The target is a glyoxalase from Rhodococcus, or possibly one domain of it, and the binder is a helical miniprotein of 69 residues.

Target sequence: MSHFPGLSHVAVTVSDVAASTEWYSRLFDASPVLDEDEESGNYHHTVFALDGGMLFGLHTHGDAQVSGAFDEKRTGVDHIAFGCTQDDLASWVSTLDRLGIAHSGIEHAHYGSGISFRDPDNIALEFFAAPA

Starting binder: SRWSPETILLNMIRFYAMASTPKGQLQVANYFAPKIEEVDVSELSPEEREQFEALKERFAEIRREAAAQ

Backbone model:
């Protein structure tokens, strides 16, 4: 094994797993692969499989969960970006519009282009395309 | 875009290990049933093919047991 591995998965804590499961199912145009309480009973997880084998999880933590919406200005994760091509960005704008999801439109910078939007807990999400 | 056969197998392994209840195992087996039919086993190594066939049979068993309820 000669390389540092790529990301296998990411998970986000959500306030209402049923509502977020519906929201992410619409965004991903897919059902979750797994939607169950963890065996210990201490938390729930919903897990989606994304293109290329990446997993995306939704978790709640019962009574241990700290309330509050996401804020990227709090030390921690700033945002999560889904990679696409420059040609795909217009299609993703149309998809977000159809789903009723507010977004930034396509914003261009020297390092690429992106569309910023928020999940139901204000978690910062992005479609990102590297320069063509 | 479609998953490669190797990615399908990898995710069969990961989700089967992750599922902690009979309900979860059935969810996984149902999710992968159509994807299993897409796999061209000639694209897998001999070792991968063995893992794939074992999980395919295990998922089919889970689905048969659920249908017998």
């Amino acid at each position: 094994m000669s390389h540092f591995p790529g990301l296998s998965h990411v998970a986000v804590t959500v306030s209402d797993v049923a509502a977020s499961t519906e929201w992410y199912s619409r965004l991903f145009d897919a059902s979750p692969v797994l939607d169950e309480d963890e065996e210990s009973g201490n938390y729930h997880h919903t897990v989606f499989a994304l293109d290329g084998g990446m997993l995306f999880g939704l978790h709640t933590h019962g009574d241990a969960q700290v309330s509050g919406a996401f804020d990227e200005k709090r030390t921690g994760v700033d945002h999560i970006a889904f990679g696409c091509t420059q040609d795909d960005l217009a299609s993703w704008v149309s998809t977000l519009d159809r789903l009723g999801i507010a977004h930034s439109g396509i914003e261009h910078a020297h390092y690429g282009s992106g569309i910023s939007f928020r999940d139901p807990d204000n978690i910062a999400l992005e479609f990102f395309a590297a320069p063509a | 875009s479609r998953w490669s056969p190797e990615t399908i197998l990898l995710n069969m392994i990961r989700f089967y290990a992750m599922a902690s209840t009979p309900k979860g195992q059935l969810q996984v087996a149902n999710y992968f049933a159509p994807k299993i039919e897409e796999v061209d086993v000639s694209e897998l190594s001999p070792e991968e093919r063995e893992q794939f066939e074992a999980l395919k049979e295990r998922f089919a068993e889970i689905r048969r047991e659920a249908a017998a309820q």

The site is a stretch of beta strands and adjoining loops. On the target, V33, L34, V47, A49 and L55 form a hydrophobic patch, flanked by an acidic run from D35 to E39 and by loops carrying S8, G52 and G53. The starting binder meets it mainly with its first two helices and the loop between them.

Every structure and binding effect here is computed, and none has been measured. Each variant is made from the best design so far, the incumbent, and compared with it.

## A19->S

A19->S presumably leaves the binder on par with the incumbent. This loop alanine only grazes the target's L34 and E36. Serine settles against L34 while the binder's M18 lets go of it, so one contact seems to replace another. We keep alanine.

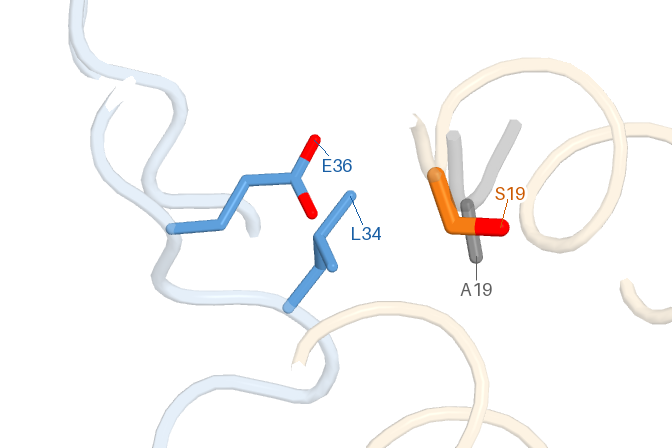
A19->S beside target L34 and E36, with the old side chain in gray, the new one in orange and target residues in blue. Throughout, dashed lines are the polar contacts of just the one model drawn; the discussion ignores those that don't recur across predictions.

## F15->Q

The predicted verdict on F15->Q is greatly reduced binding. The phenylalanine, in helix 1, covers the target's V33, L34, V47, A49 and L55, whereas the glutamine variant cannot be placed reliably. A polar amide is probably a poor fit among these hydrocarbon side chains, which offer it no hydrogen-bonding partner. F15 stays.

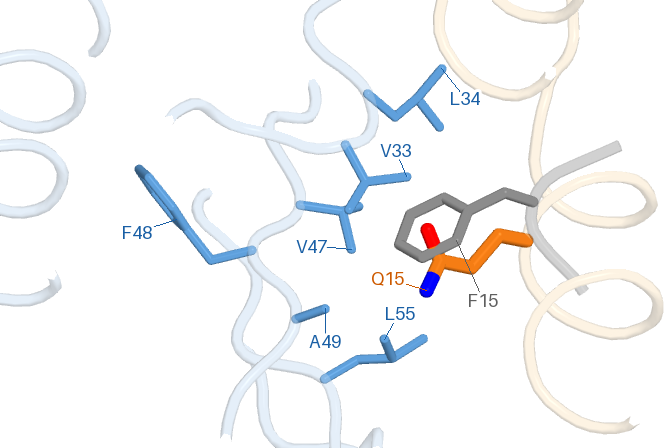
F15->Q with target V33, L34, V47, F48, A49 and L55.

## A19->L

In the A19->L variant, the modelled bond with the target is weaker than in the incumbent. Alanine's light touch on target L34 and E36 gives way to an uncertain binding geometry. Since serine is tolerated here, I suspect the loop has room only for a small side chain. The substitution is dropped.

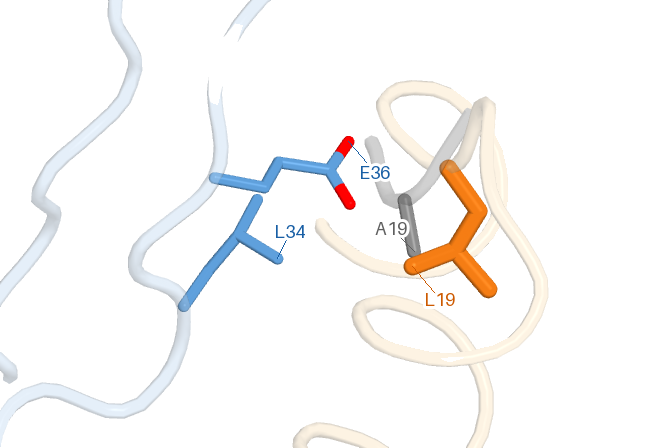
A19->L next to target L34 and E36.

## V28->I

Relative to the incumbent, V28->I is not expected to alter the association appreciably. From helix 2, valine only just reaches the target's V33 and L34, and the larger isoleucine rests against both. However, the binder's M18 again loses L34, which may cancel the gain. We keep valine.

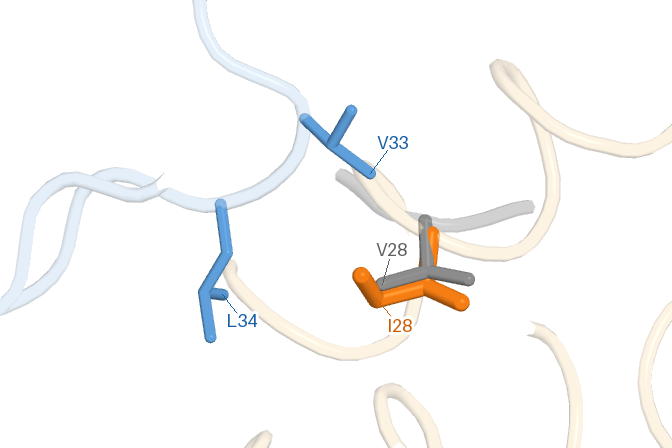
V28->I alongside target V33 and L34.

## S1->A + R14->M

In predicted binding, S1->A + R14->M is about level with the incumbent. Either residue at the binder's N terminus merely brushes target D51. In helix 1, R14 hydrogen-bonds to the target's S8 side chain and the backbone of S8 and G53, and leans on L55. Methionine keeps only the L55 contact, which suggests that arginine's hydrogen bonds bring little net benefit. Neither substitution is retained.

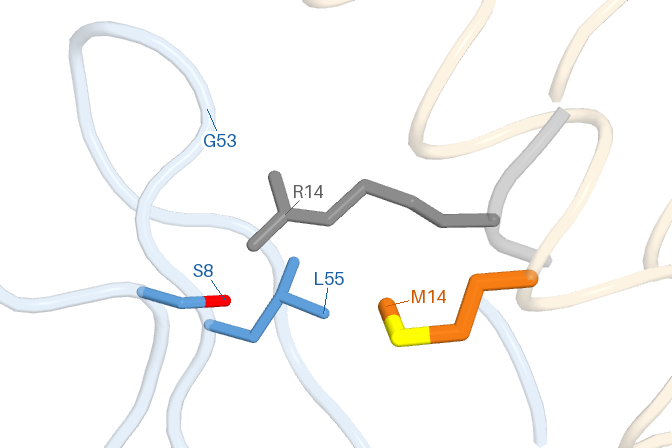
R14->M with target S8, G53 and L55.

## S20->R

The computed verdict on S20->R is essentially unchanged binding. The loop serine hydrogen-bonds to target E36 through both side chain and backbone, and also to the backbone of E39. Arginine preserves only the backbone bond to E36, while the binder's V28 gains contact with target L34. The positive charge finds no salt bridge in this model, and serine stays.

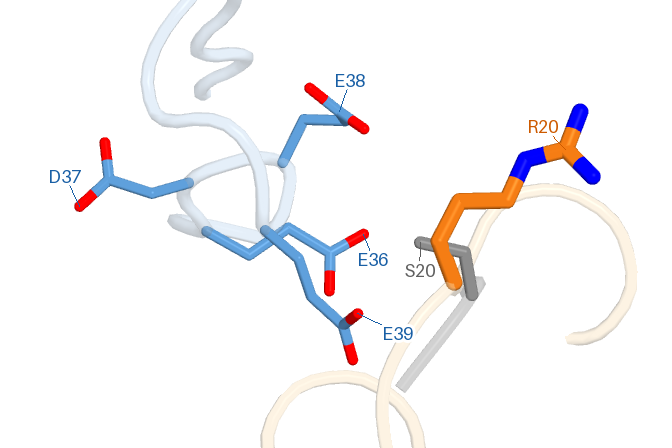
S20->R near target E36, D37, E38 and E39.

## A54->E + A60->D

With A54->E + A60->D, the predicted bond is about as strong as in the incumbent. Both positions lie in the binder's third helix and make no lasting contact with the target, either as alanines or as acids. The added charge is apparently too remote to matter, and we leave it out.

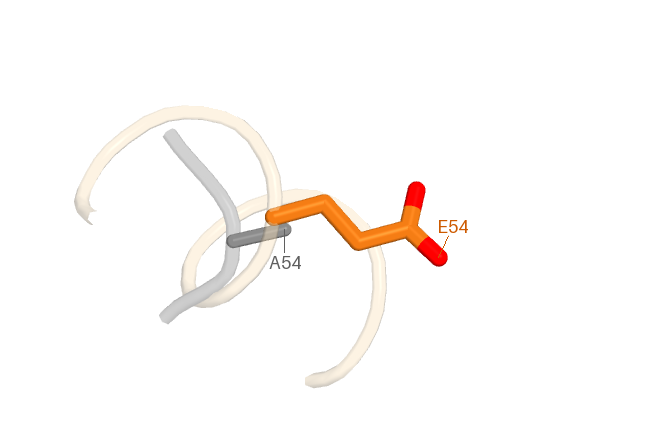
A54->E, with no target residue close enough to draw.

## M18->L

M18->L does little to the modelled association. Near the end of helix 1, methionine lies against target L34. Leucine turns to target H45 instead, and the binder's A19 takes over L34. This looks like an even exchange of nonpolar contacts, so M18 remains.

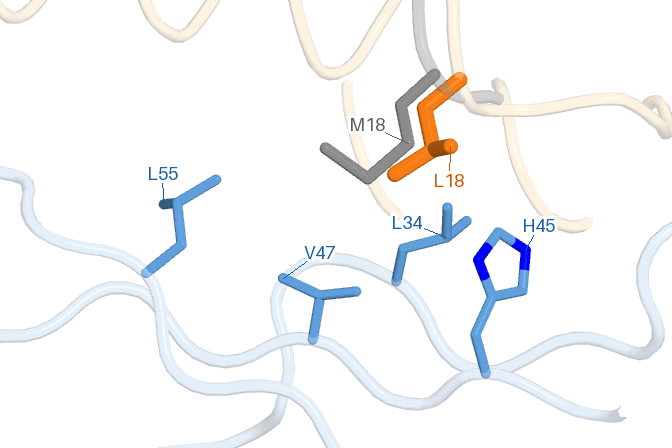
M18->L among target L34, H45, V47 and L55.

## R14->K

R14->K is predicted to make the binder far superior to the incumbent. Lysine keeps arginine's hydrogen bonds to target S8 and G53 and its contact with L55, and also fits snugly against S8. The surrounding interface shifts: the binder's N11 bonds to the backbone of target G52, F15 reaches G53, and M18 reaches L55. Meanwhile, binder W3 leaves target A49, and F15 leaves L34 and V47.

My inference is that the compact ammonium group satisfies these oxygens with a better fit than the broad guanidinium, while methionine cannot satisfy them at all. This variant becomes the incumbent.

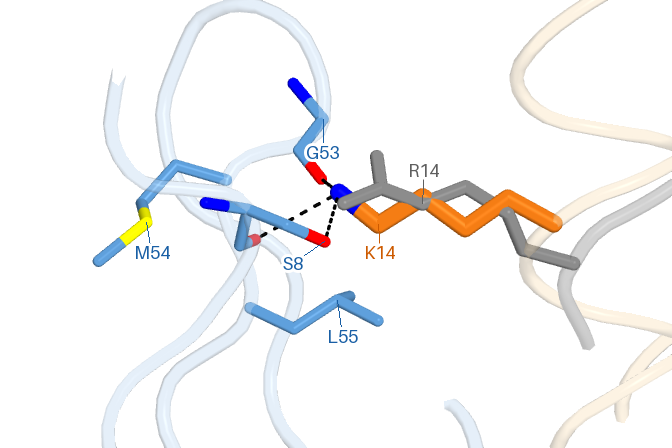
R14->K with target S8, G53, M54 and L55.

## S20->K + G24->E

For S20->K + G24->E, the prediction is sharply reduced binding. In the incumbent, the binder's S20 and the backbone of G24, in helix 2, both hydrogen-bond to target E36. The variant has no dependable placement. Glutamate at 24 could crowd and repel that carboxylate, and arginine was tolerated at 20, but the two substitutions cannot be separated here. Both are discarded.

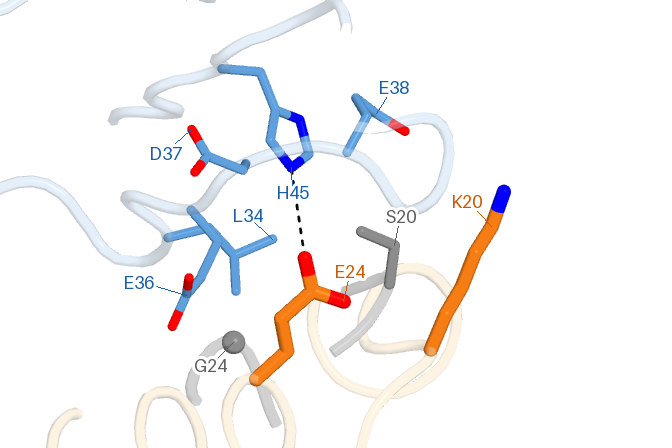
G24->E + S20->K near target L34, E36, D37, E38 and H45.

## K23->V

In the K23->V variant, the computed bond is much weaker than in the incumbent. This helix 2 lysine hydrogen-bonds to the backbone of target D35, whereas valine makes no persistent contact. Several shifts that accompanied K14 also reverse, including the bond from binder N11 to target G52 and the close fit of K14 against S8. Lysine's reach and charge may help position the binder beside the acidic run, so we keep it.

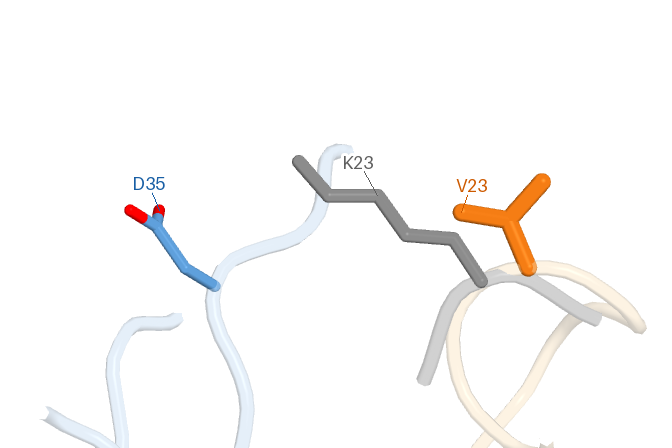
K23->V beside target D35.

## N11->L + S20->R

N11->L + S20->R strengthens the predicted association relative to the incumbent. In helix 1, leucine gives up asparagine's bond to the target G52 backbone for nonpolar contact with A49 and G53. Arginine loses serine's side-chain bond to target E36 but keeps the backbone one, lies along E36 and forms a salt bridge with E38.

Elsewhere, binder W3 moves from target G52 and G53 to A49, T7 meets G52, F15 regains L34, and K14 eases away from S8. Each new side chain suits its surroundings, but S20->R was tested alone only in an earlier background, so neither can take the credit. Both are carried forward.

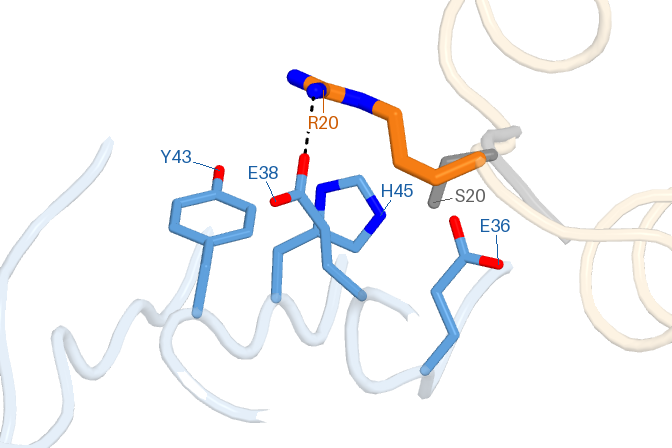
S20->R with target E36, E38, Y43 and H45.

## K14->R

K14->R presumably makes the binder inferior to the incumbent. Arginine still hydrogen-bonds to target S8 and G53, and adds H9, but misses the S8 backbone. The binder's M18 also loses target L55, and R20 loses its backbone bond to E36 and its salt bridge to E38. As before, the bulkier head group seems to seat the binder less well. Lysine stays.

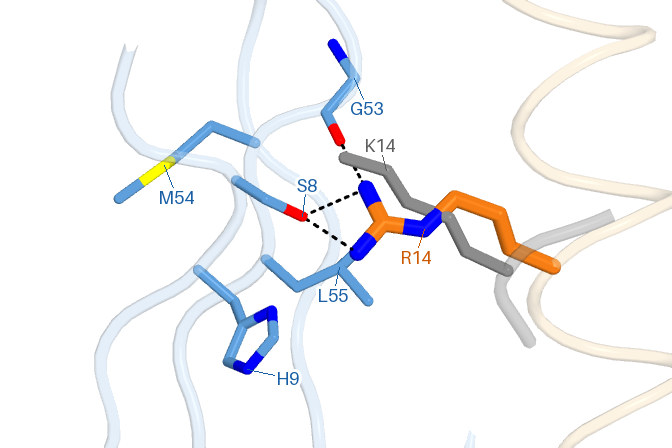
K14->R with target S8, H9, G53, M54 and L55.

## I13->K

The modelled verdict on I13->K is no real change in binding. Neither side chain at this helix 1 position engages the target consistently. The salt bridge from binder R20 to target E38 disappears at no evident cost, which argues against that bridge being essential. We keep isoleucine.

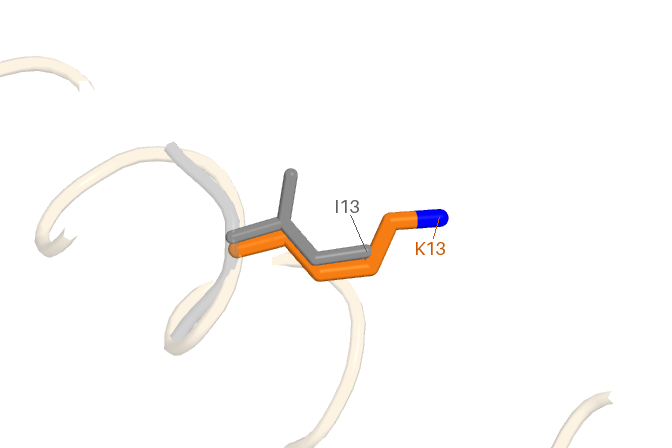
I13->K, with no target residue within drawing range.

## L11->F + F32->N

With L11->F + F32->N, the bond is expected to be far weaker than in the incumbent. The binder's L11 sits against target A49 and G53, and F32, in helix 2, skims V33. No trustworthy arrangement emerges for the variant. A ring at 11 may be too bulky, or asparagine at 32 may disturb the binder's own hydrophobic packing. We cannot tell which, and take neither.

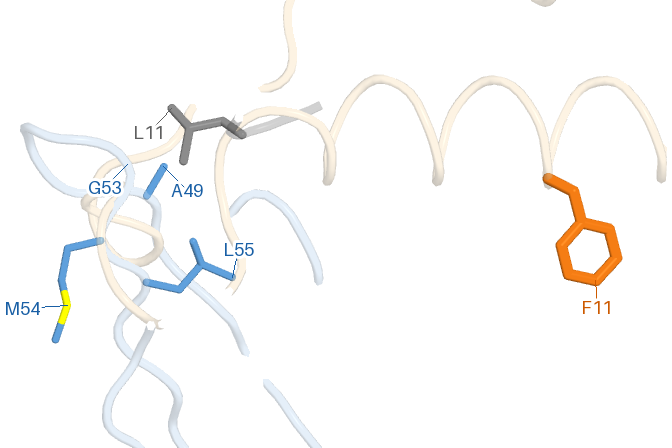
L11->F, with the variant laid onto the earlier design's pose, near target A49, G53, M54 and L55.

## T7->D

T7->D leaves the computed association much as it is in the incumbent. Early in helix 1, threonine and aspartate both rest against target G52. This contact seems indifferent to the added charge, and T7 remains.

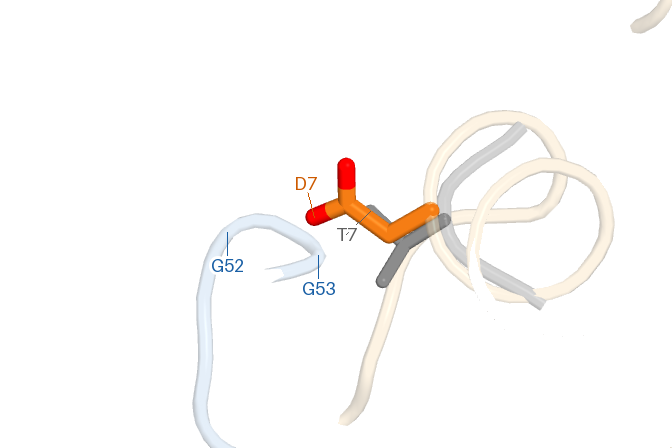
T7->D beside target G52 and G53.

## M18->F + V28->I

M18->F + V28->I should, by prediction, bind on par with the incumbent. The binder's M18 now touches target L34, H45, V47 and L55. Phenylalanine holds L55 and trades the others for H9, while isoleucine at 28 meets L34 just as valine does. Both positions appear to accept a range of hydrophobic shapes, and neither substitution is kept.

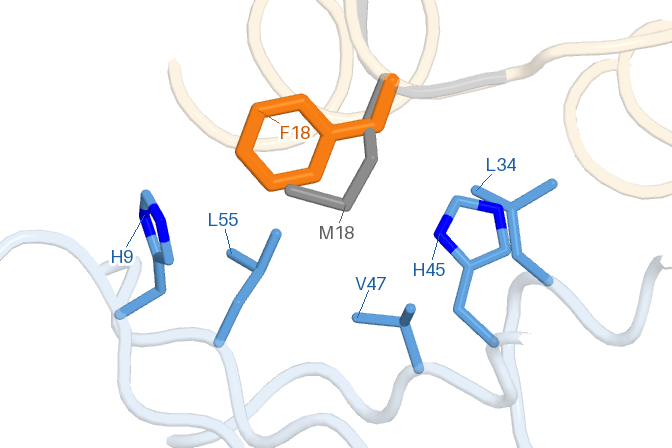
M18->F among target H9, L34, H45, V47 and L55.

## F15->A

The predicted verdict on F15->A is improved binding. Phenylalanine spans the target's V33, L34, V47, A49 and L55, and alanine retains only V33. Other binder residues move in: L11 reaches target L55, Y31 reaches P32, and F32 firms up against V33. The binder's T7 loses target G52, and M18 loses L34 and H45.

Removing the ring may let the helices settle more comfortably on the patch. Unlike glutamine, which was tried in the starting background, alanine brings no polar group to bury. This variant becomes the incumbent.

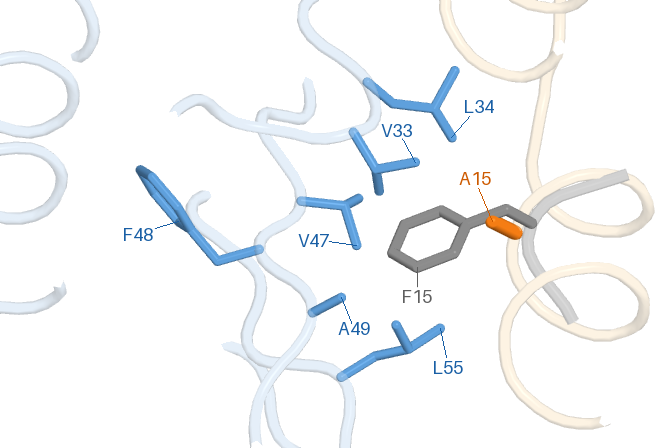
F15->A with target V33, L34, V47, F48, A49 and L55.

## R2->K

In the R2->K variant, the modelled bond is about as strong as in the incumbent. Neither basic residue in this N-terminal loop has a stable partner on the target. The neighboring W3 loses its hydrogen bond to target D51 without apparent penalty. R2 stays.

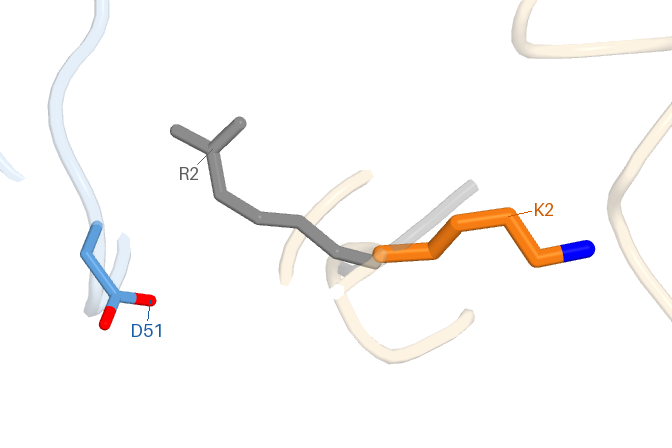
R2->K near target D51.

## What this target wants

The best design carries N11->L + R14->K + F15->A + S20->R. It is predicted to bind far better than the start, with a confidently modelled interface.

Final binder: SRWSPETILLLMIKAYAMARTPKGQLQVANYFAPKIEEVDVSELSPEEREQFEALKERFAEIRREAAAQ

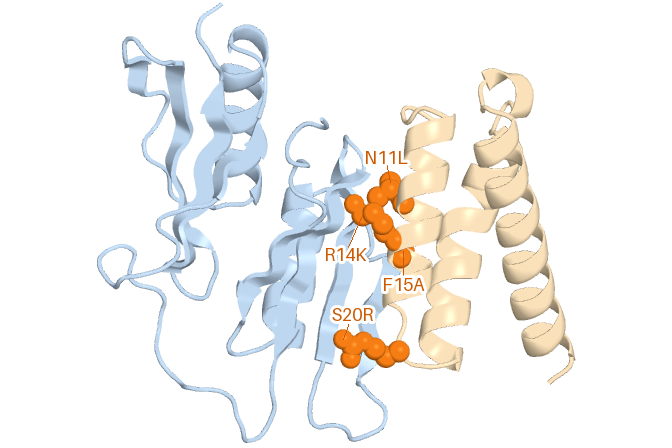
The final complex, with the target in pale blue, the binder in pale orange and side chains that differ from the start as orange spheres.

The predictions favor lysine at binder position 14, bonding to target S8 and G53 and lying against L55. Around it they favor nonpolar side chains that fit together over the patch: leucine at 11 against target A49, G53 and L55, alanine at 15 against V33, and a small residue at 19 against L34. Binder positions 18 and 28 tolerate several hydrophobic residues. The binder's W3 covers target A49 through D51, while Y31 and F32 flank V33.

Along the target's acidic run, the favored binder offers hydrogen bonds, from R20 and T21 to E36 and from Q27 to the D35 backbone. Position 20 accepts serine or arginine. The binder's K23 is worth keeping, although its own bond to D35 is not evident in the final model. The substitutions tried at binder positions 1, 2, 7, 13, 54 and 60 make little difference.

The predictions argue against arginine in place of K14, glutamine at 15, leucine at 19 and valine at 23, and against the pairs S20->K + G24->E and L11->F + F32->N. At both 14 and 15, the smaller side chain is preferred to the original, so the fit of the whole binding face appears to matter more than how much any one residue touches.